# Fitting a nanobody to a DnaJ-class chaperone

A protein surface that mixes exposed backbone, hydrophobic side chains and charges makes competing demands on a binder. Covering the hydrophobic groups releases water, but polar groups buried alongside them need new partners. Here that surface belongs to a DnaJ-class molecular chaperone with a C-terminal Zn finger domain, from Chamaesiphon, and the binder is a 116-residue nanobody. All structures and binding effects come from computation rather than experiment.

The target, possibly a single domain of the protein: MKSNITLDKSYELFGLTRSASIDEIKSIYRQMAKEIHPDLNPNDVTALDRFNTLNQAYQLLLDAAQSVNNIDPEATDKATANENMDARVDGVRITYIVDPPLSPEDLQLKQEIFASLEKILRRGDFRQAVTTIDLLVRVIPNRNEIVKKQSEVYFKYAQELVNGRRQLNLARTYLKESVKLNPHDPQHWEAVNRQFNRIERLLK

The starting nanobody: QLQLVESGGGLVQAGGSMRLSCAASGTFFAIADGWHRQAPGKQRELVAKIIGRIIIYDDSVKGRFTISRDNTKNTVYLQMNSLKVEDTAVYYCAARSFGSDENGYWGQGTQVTVSS

In silico complex, binder last:
Amino acid sequence: MKSNITLDKSYELFGLTRSASIDEIKSIYRQMAKEIHPDLNPNDVTALDRFNTLNQAYQLLLDAAQSVNNIDPEATDKATANENMDARVDGVRITYIVDPPLSPEDLQLKQEIFASLEKILRRGDFRQAVTTIDLLVRVIPNRNEIVKKQSEVYFKYAQELVNGRRQLNLARTYLKESVKLNPHDPQHWEAVNRQFNRIERLLK
Amino acid sequence: QLQLVESGGGLVQAGGSMRLSCAASGTFFAIADGWHRQAPGKQRELVAKIIGRIIIYDDSVKGRFTISRDNTKNTVYLQMNSLKVEDTAVYYCAARSFGSDENGYWGQGTQVTVSS
Repeated sequence: MKSNITLDKSYELFGLTRSASIDEIKSIYRQMAKEIHPDLNPNDVTALDRFNTLNQAYQLLLDAAQSVNNIDPEATDKATANENMDARVDGVRITYIVDPPLSPEDLQLKQEIFASLEKILRRGDFRQAVTTIDLLVRVIPNRNEIVKKQSEVYFKYAQELVNGRRQLNLARTYLKESVKLNPHDPQHWEAVNRQFNRIERLLK
Repeated sequence: QLQLVESGGGLVQAGGSMRLSCAASGTFFAIADGWHRQAPGKQRELVAKIIGRIIIYDDSVKGRFTISRDNTKNTVYLQMNSLKVEDTAVYYCAARSFGSDENGYWGQGTQVTVSS
């Protein structure tokens, strides 16, 4: 009789701490599931077992995260958030790269810039949004949430340029950079590709 | 037209090291993100993938191989250390279209031969 994966091993498998958010758990699950799904690995005889183990771990982590939703988030242990998250699923090793905690100064800067960016985006000033997120990327480079925001801002600016039918070559440049910053999101690629096709029609 | 240019293969003694690289060129719509290998008489098997923040290794290369990417060059690398005779295979670079959940493009392969 095979025992099911434990909660502790499920955190290890996902490379997460007990302070992990539901959104983090879902994000990691989606990426791992895409890579080990049996339909995508038809010649790998262990793929089904690995996928089933991943799904069991995912459900345990979701259940645990829902149980602690009423707990103070500031109790998060910073030291455990510094590690790359590493997991072993039957036959493969999966690592999720975790950004280290920001210094207090960089954390405050990020929070201030994100708040300002939200206001800029709400009023539709996408050119200023680009300037704003680019400054943050220069100070805090290679940070996952900042890079994803940069991708979103670049797409919105390109979309504004296309809608105004002006600077279509610049719009194309921002579309290319946007997808390079977030290349594995199929909905994002579809949105970018629709804008490429629109530009192509407008230039005829 | 997408081109996947593999380099770095060849003959190496057991215990040695070798670095493979694969550059994707000719379009911006694809990303080189992994390595597979096929030994004679065997099915092609995953060696390593790097998808955003997720790195996947086959257990057989446990702690010996390291995958990495240079996003500006759209180039994926495989550093292979402590090579074994069992690592002898044709190594294929894998790439996918942006947003795709499967590899649709493959290099021509580079032979890695590990002698005892």

Numbering is sequential along each chain and follows no antibody scheme. Of the three binding loops, CDR2 initially pairs with a target strand at R93, T95 and I97, while CDR1 and CDR3 cover the region around target P183 and W189. Each step mutates the best design so far, called the incumbent, and is judged against it. Only steps expected to help are carried forward.

## Step 1: I31->H

In CDR1, I31 rests against target P183 and H184. Changing it to histidine is expected to hurt. The variant cannot be placed reliably on the target, so its contacts are unknown, but a polar ring may suit this spot less well than an aliphatic chain.

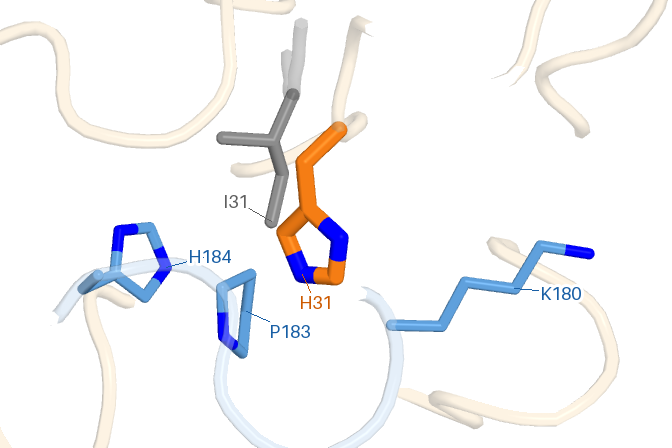
I31->H near target K180, P183 and H184, with the old side chain gray, the new one orange and target residues blue. These views use one predicted model apiece and draw its polar contacts as dashes; only those that persist from model to model count as bonds in the text.

## Step 2: E102->R

This mutation reverses the charge of CDR3 residue E102, which only grazes target L40. Little change in binding is expected. The arginine merely brushes target P42, suggesting that the position is too peripheral for its charge to matter.

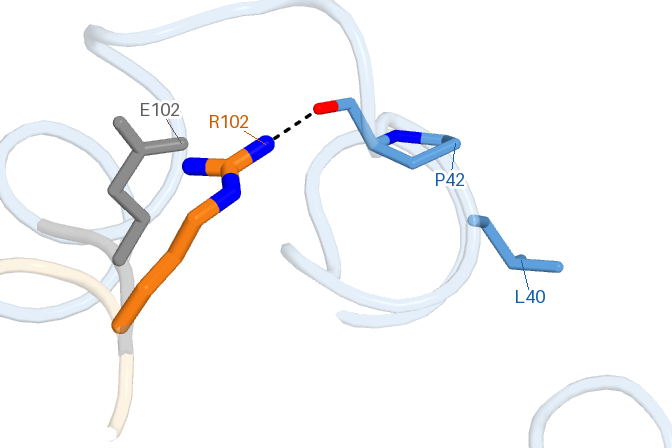
E102->R beside target L40 and P42.

## Step 3: I51->V/Y57->E

Within CDR2, I51 contacts target E35 and H184, and Y57 pairs its backbone with that of target R93. Together the mutations are expected to help, and the variant becomes the incumbent.

V51 still touches H184, which gains hydrogen bonds from binder D33 and the backbone of binder G52. E57 keeps the pairing and also lies against R93. A smaller residue may let H184 settle closer, and glutamate complements arginine, but neither mutation can be credited separately.

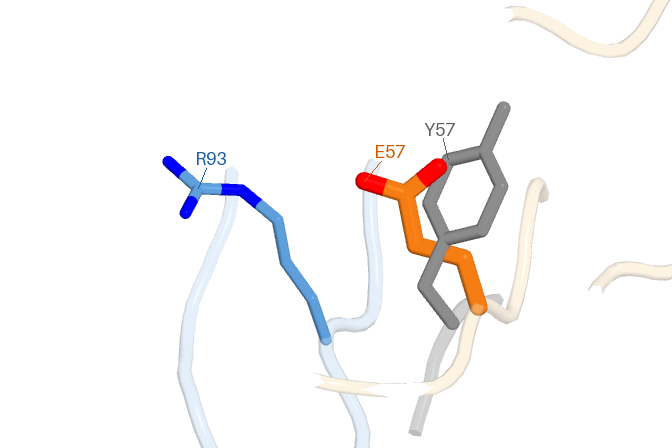
Y57->E next to target R93.

## Step 4: F98->A

F98 in CDR3 touches target V179, P183 and W189, and its backbone hydrogen-bonds to W189. Trimming it to alanine is expected to help, so the mutation is kept. A98 retains both the bond and the packing with W189, while framework N71 now meets target P183. Perhaps the bulky ring obstructs a closer fit.

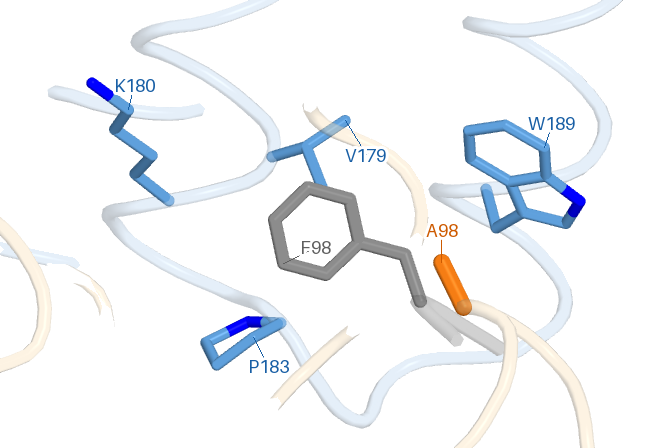
F98->A among target V179, K180, P183 and W189.

## Step 5: R53->Y/A98->W

R53 in CDR2 lies against target Y96, I97 and N144, hydrogen-bonds to the I97 backbone through both backbone and side chain, and forms a salt bridge with target D99. Binder A98 contacts target W189. This pair of mutations is expected to hurt badly. No dependable model of the complex emerges, leaving lost charge and added bulk as possible causes.

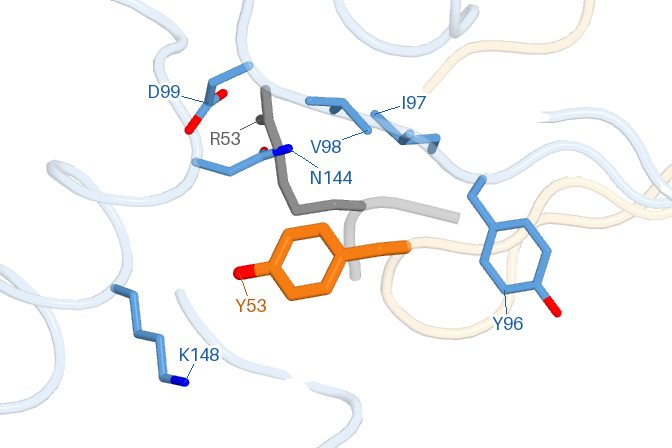
R53->Y with target Y96 through D99, N144 and K148.

## Step 6: R53->Y

Now binder R53, the partner of target D99, becomes tyrosine on its own. The change is expected to hurt. Y53 keeps the backbone pairing and touches target Y96, N144 and K148, but loses the salt bridge and the extra hydrogen bond to I97, which probably explains the cost. The steeper drop in step 5 suggests that W98 adds a penalty there.

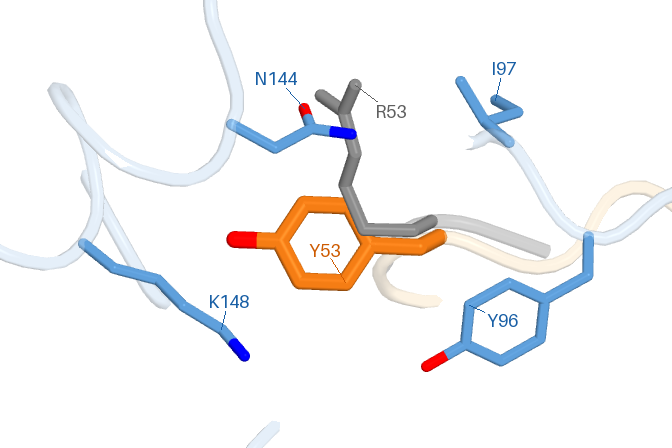
R53->Y near target Y96, I97, N144 and K148, with the old binder laid onto the new pose.

## Step 7: R53->W/G99->A

Binder R53 bridges to target D99, while G99 in CDR3 skims target P186 and W189. Replacing both is expected to hurt severely. The variant's placement is uncertain, so contacts offer no explanation. Tryptophan cannot form the salt bridge, and alanine may restrict the loop.

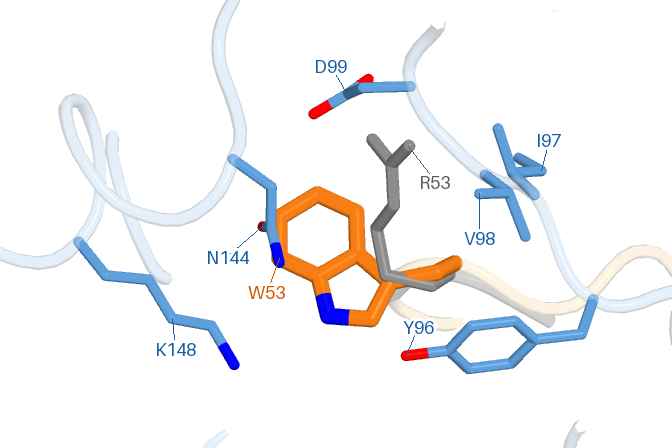
R53->W near target Y96 through D99, N144 and K148, with the variant laid onto the earlier design's pose.

## Step 8: G52->A/D58->F

The backbone of binder G52 bonds to target H184, and binder D58 lightly contacts target G91 and V92. The combination is expected to hurt greatly. A52 keeps its bond and F58 settles against V92, yet binder D33 and A98 lose their hydrogen bonds and N71 leaves target P183. These scattered losses suggest a shifted binder, for which either mutation could be responsible.

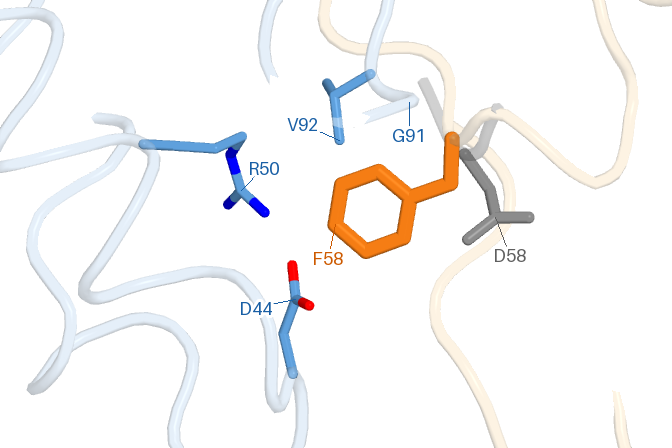
D58->F near target D44, R50, G91 and V92, with the old binder laid onto the new pose.

## Step 9: R53->Y/I54->L

Next to the salt-bridging R53, binder I54 has only faint contact with target I94, T95 and Y96. Mutating the two is expected to hurt a great deal. Both new side chains touch Y96, and the bridge to target D99 is gone. Since R53->Y alone costs less, leucine's shape appears to add a penalty, at least beside tyrosine.

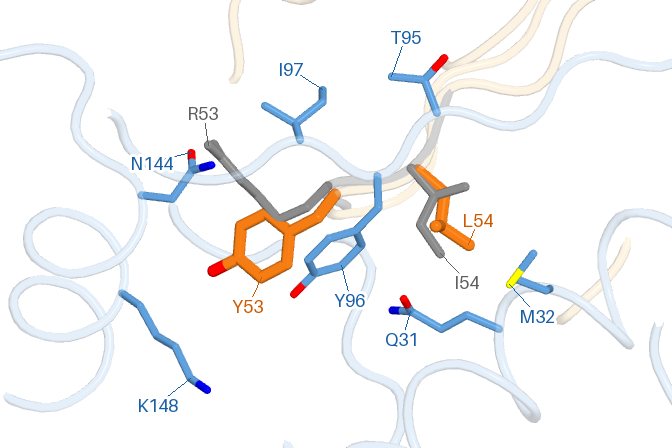
R53->Y/I54->L near target T95, Y96, I97 and N144, with the old binder laid onto the new pose.

## Step 10: V51->N

Binder V51, which rests on target H184, becomes a polar residue of similar size. This is expected to hurt sharply. N51 makes its own hydrogen bond to H184, but binder D33 loses one, and target W189 loses its packing with binder F28 and its bond to A98. The amide may compete with D33 and disturb an arrangement that valine leaves intact.

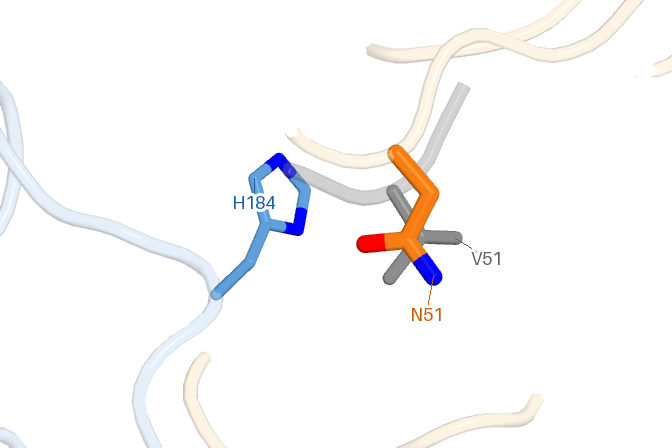
V51->N against target H184.

## Step 11: G52->D

Binder G52 meets target H184 through a backbone hydrogen bond. An aspartate here is expected to help, and it joins the incumbent.

D52 preserves that bond and adds a salt bridge to target K148, the likeliest source of the gain. Elsewhere, binder F29 picks up target F196 and binder I54 picks up target F51, although A98 gives up its hydrogen bond to target W189.

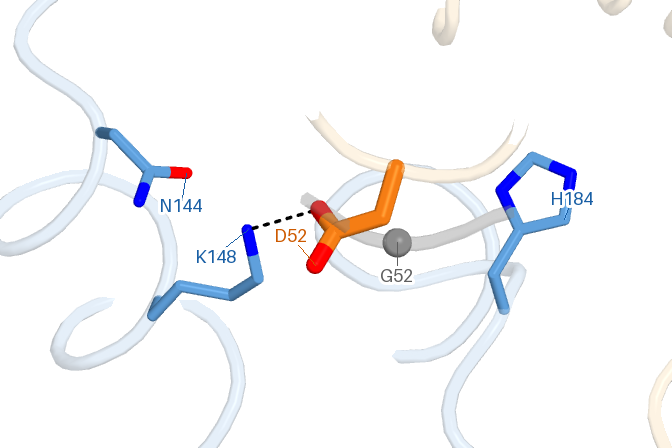
G52->D with target N144, K148 and H184.

## Step 12: R53->Y/D58->L

In the new incumbent, R53 still pairs with target D99, and D58 just reaches target G91. Exchanging both is expected to hurt heavily. Y53 touches target I97, N144 and K148 without a salt bridge, L58 stays marginal, and binder I31, I54 and N71 lose contacts. Removing arginine probably contributes, though its share is not isolated.

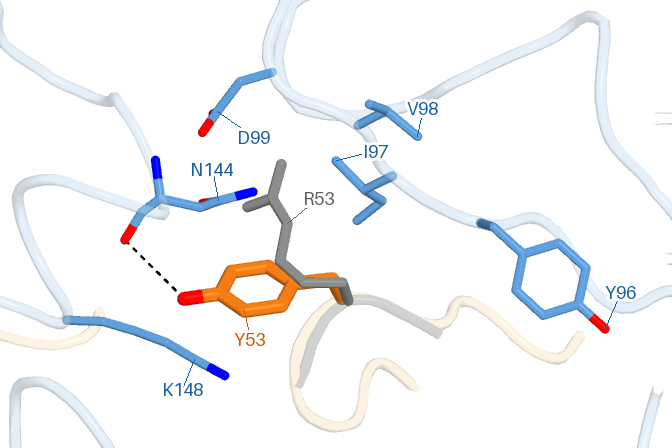
R53->Y alongside target Y96 through D99, N144 and K148.

## Step 13: S97->D

S97 in CDR3 has no lasting contact with the target. Aspartate is expected neither to help nor to hurt. It also finds no partner, which presumably explains why the added charge matters little.

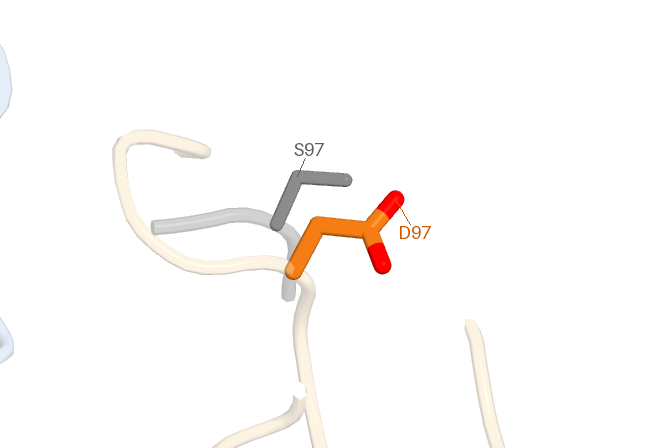
S97->D, with no target residue close enough to draw.

## Step 14: D52->E/I54->N

Binder D52 engages target K148 and H184, while I54 leans on target F51. These mutations are expected to hurt markedly. E52 keeps the salt bridge and backbone bond, and N54 contacts target L48, but binder F29, I31 and E57 lose packing. The longer acid may displace the loop, or asparagine may suit its hydrophobic neighbors poorly.

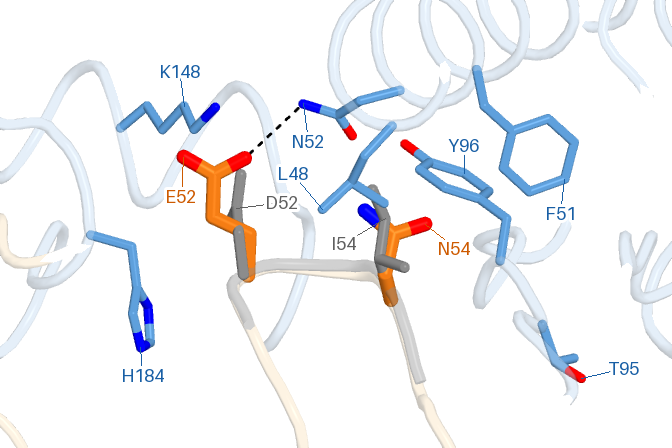
D52->E/I54->N with target residues including L48, F51, K148 and H184.

## Step 15: D33->S/E57->W

Binder D33 hydrogen-bonds to target H184, and E57 by now has a salt bridge to target R93 besides its backbone pairing. Changing both is expected to hurt badly. S33 loses steady contact, and W57 stays against R93 without the bridge. Binder R96 bonds to H184 and D59 bridges to R93 instead, but F29, I31 and I56 lose packing. The substitute partners apparently cannot compensate.

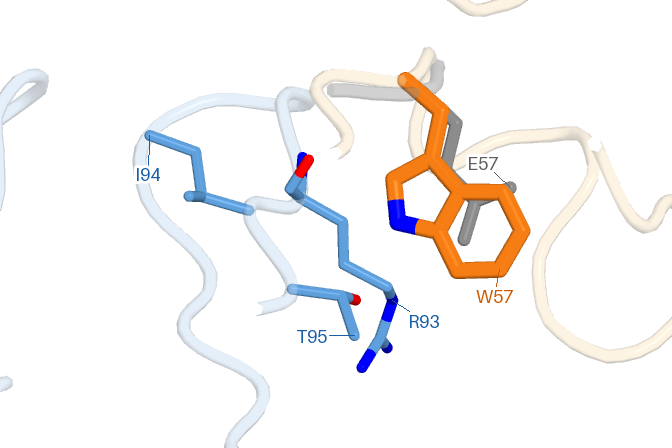
E57->W beside target R93, I94 and T95.

## Step 16: F29->G

The ring of F29 in CDR1 lies against target W189 and F196. Removing it is expected to leave binding about the same, so the incumbent stands. G29 scarcely reaches W189, but binder F28 gains contact with target V192, which may offset the loss.

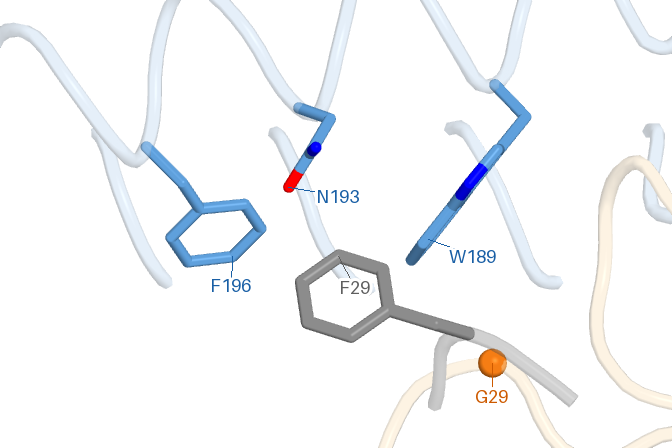
F29->G near target W189, N193 and F196.

## Step 17: I55->Y

Binder I55 pairs its backbone with target T95 and sets its side chain against target I97. Tyrosine is expected to hurt severely. Both contacts survive, while binder D33 loses its bond to target H184. The local contacts do not explain so large an effect, though a beta-branched residue may support this strand better.

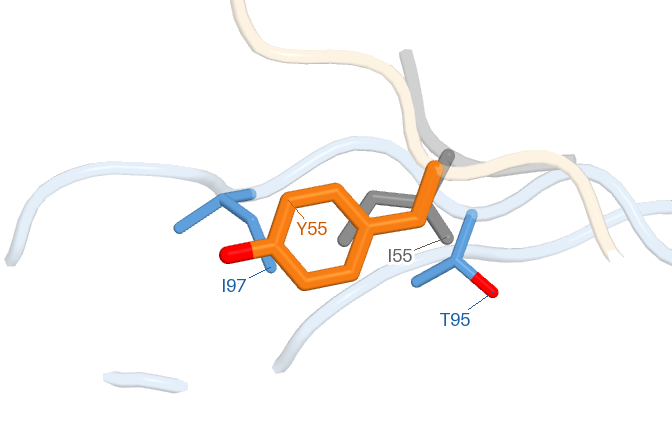
I55->Y opposite target T95 and I97.

## Step 18: F29->Y/I50->L

Binder F29 contacts target W189 and F196, and I50 in CDR2 contacts target I97. The pair is expected to make little difference and is not kept. Y29 retains W189, while L50 only brushes target I97 and H184. Binder I31 loses H184, but G99 gains a backbone bond to target P183, so small changes may cancel.

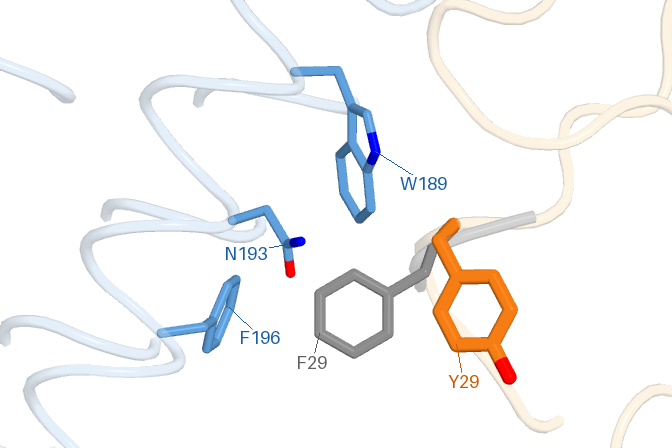
F29->Y beside target W189, N193 and F196.

## The result: I51->V/G52->D/Y57->E/F98->A

The best design is the incumbent from step 11. It is predicted to bind far better than the start, with a confidently modelled interface.

Its sequence: QLQLVESGGGLVQAGGSMRLSCAASGTFFAIADGWHRQAPGKQRELVAKIVDRIIIEDDSVKGRFTISRDNTKNTVYLQMNSLKVEDTAVYYCAARSAGSDENGYWGQGTQVTVSS

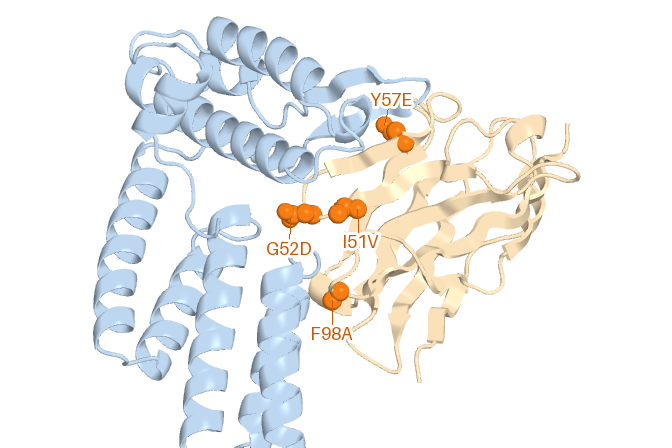
The whole final complex, with the target pale blue, the binder pale orange and side chains that differ from the start as orange spheres.

## What this target wants

The predictions favor a binder strand whose backbone at positions 53, 55, 57 and 59 pairs with target I97, T95, R93 and G91. Complementary charges line it: binder D52 with target K148, R53 with target D99, E57 with target R93, and D59 with target R88. Isoleucine remains the preferred choice at binder position 55 and, on evidence from paired mutations only, at 54.

Around target H184, the favored arrangement combines aliphatic I31, small nonpolar V51 and a hydrogen bond from D33. Against target W189, alanine is preferred to a large ring at binder position 98. Binder F28 and F29 cover target F196, although position 29 tolerates change, as do the peripheral positions 97 and 102.

The predictions argue against aromatic replacements at binder positions 53 and 55, histidine at 31 and asparagine at 51. They favor new contacts that leave the salt bridges and the network around target H184 intact.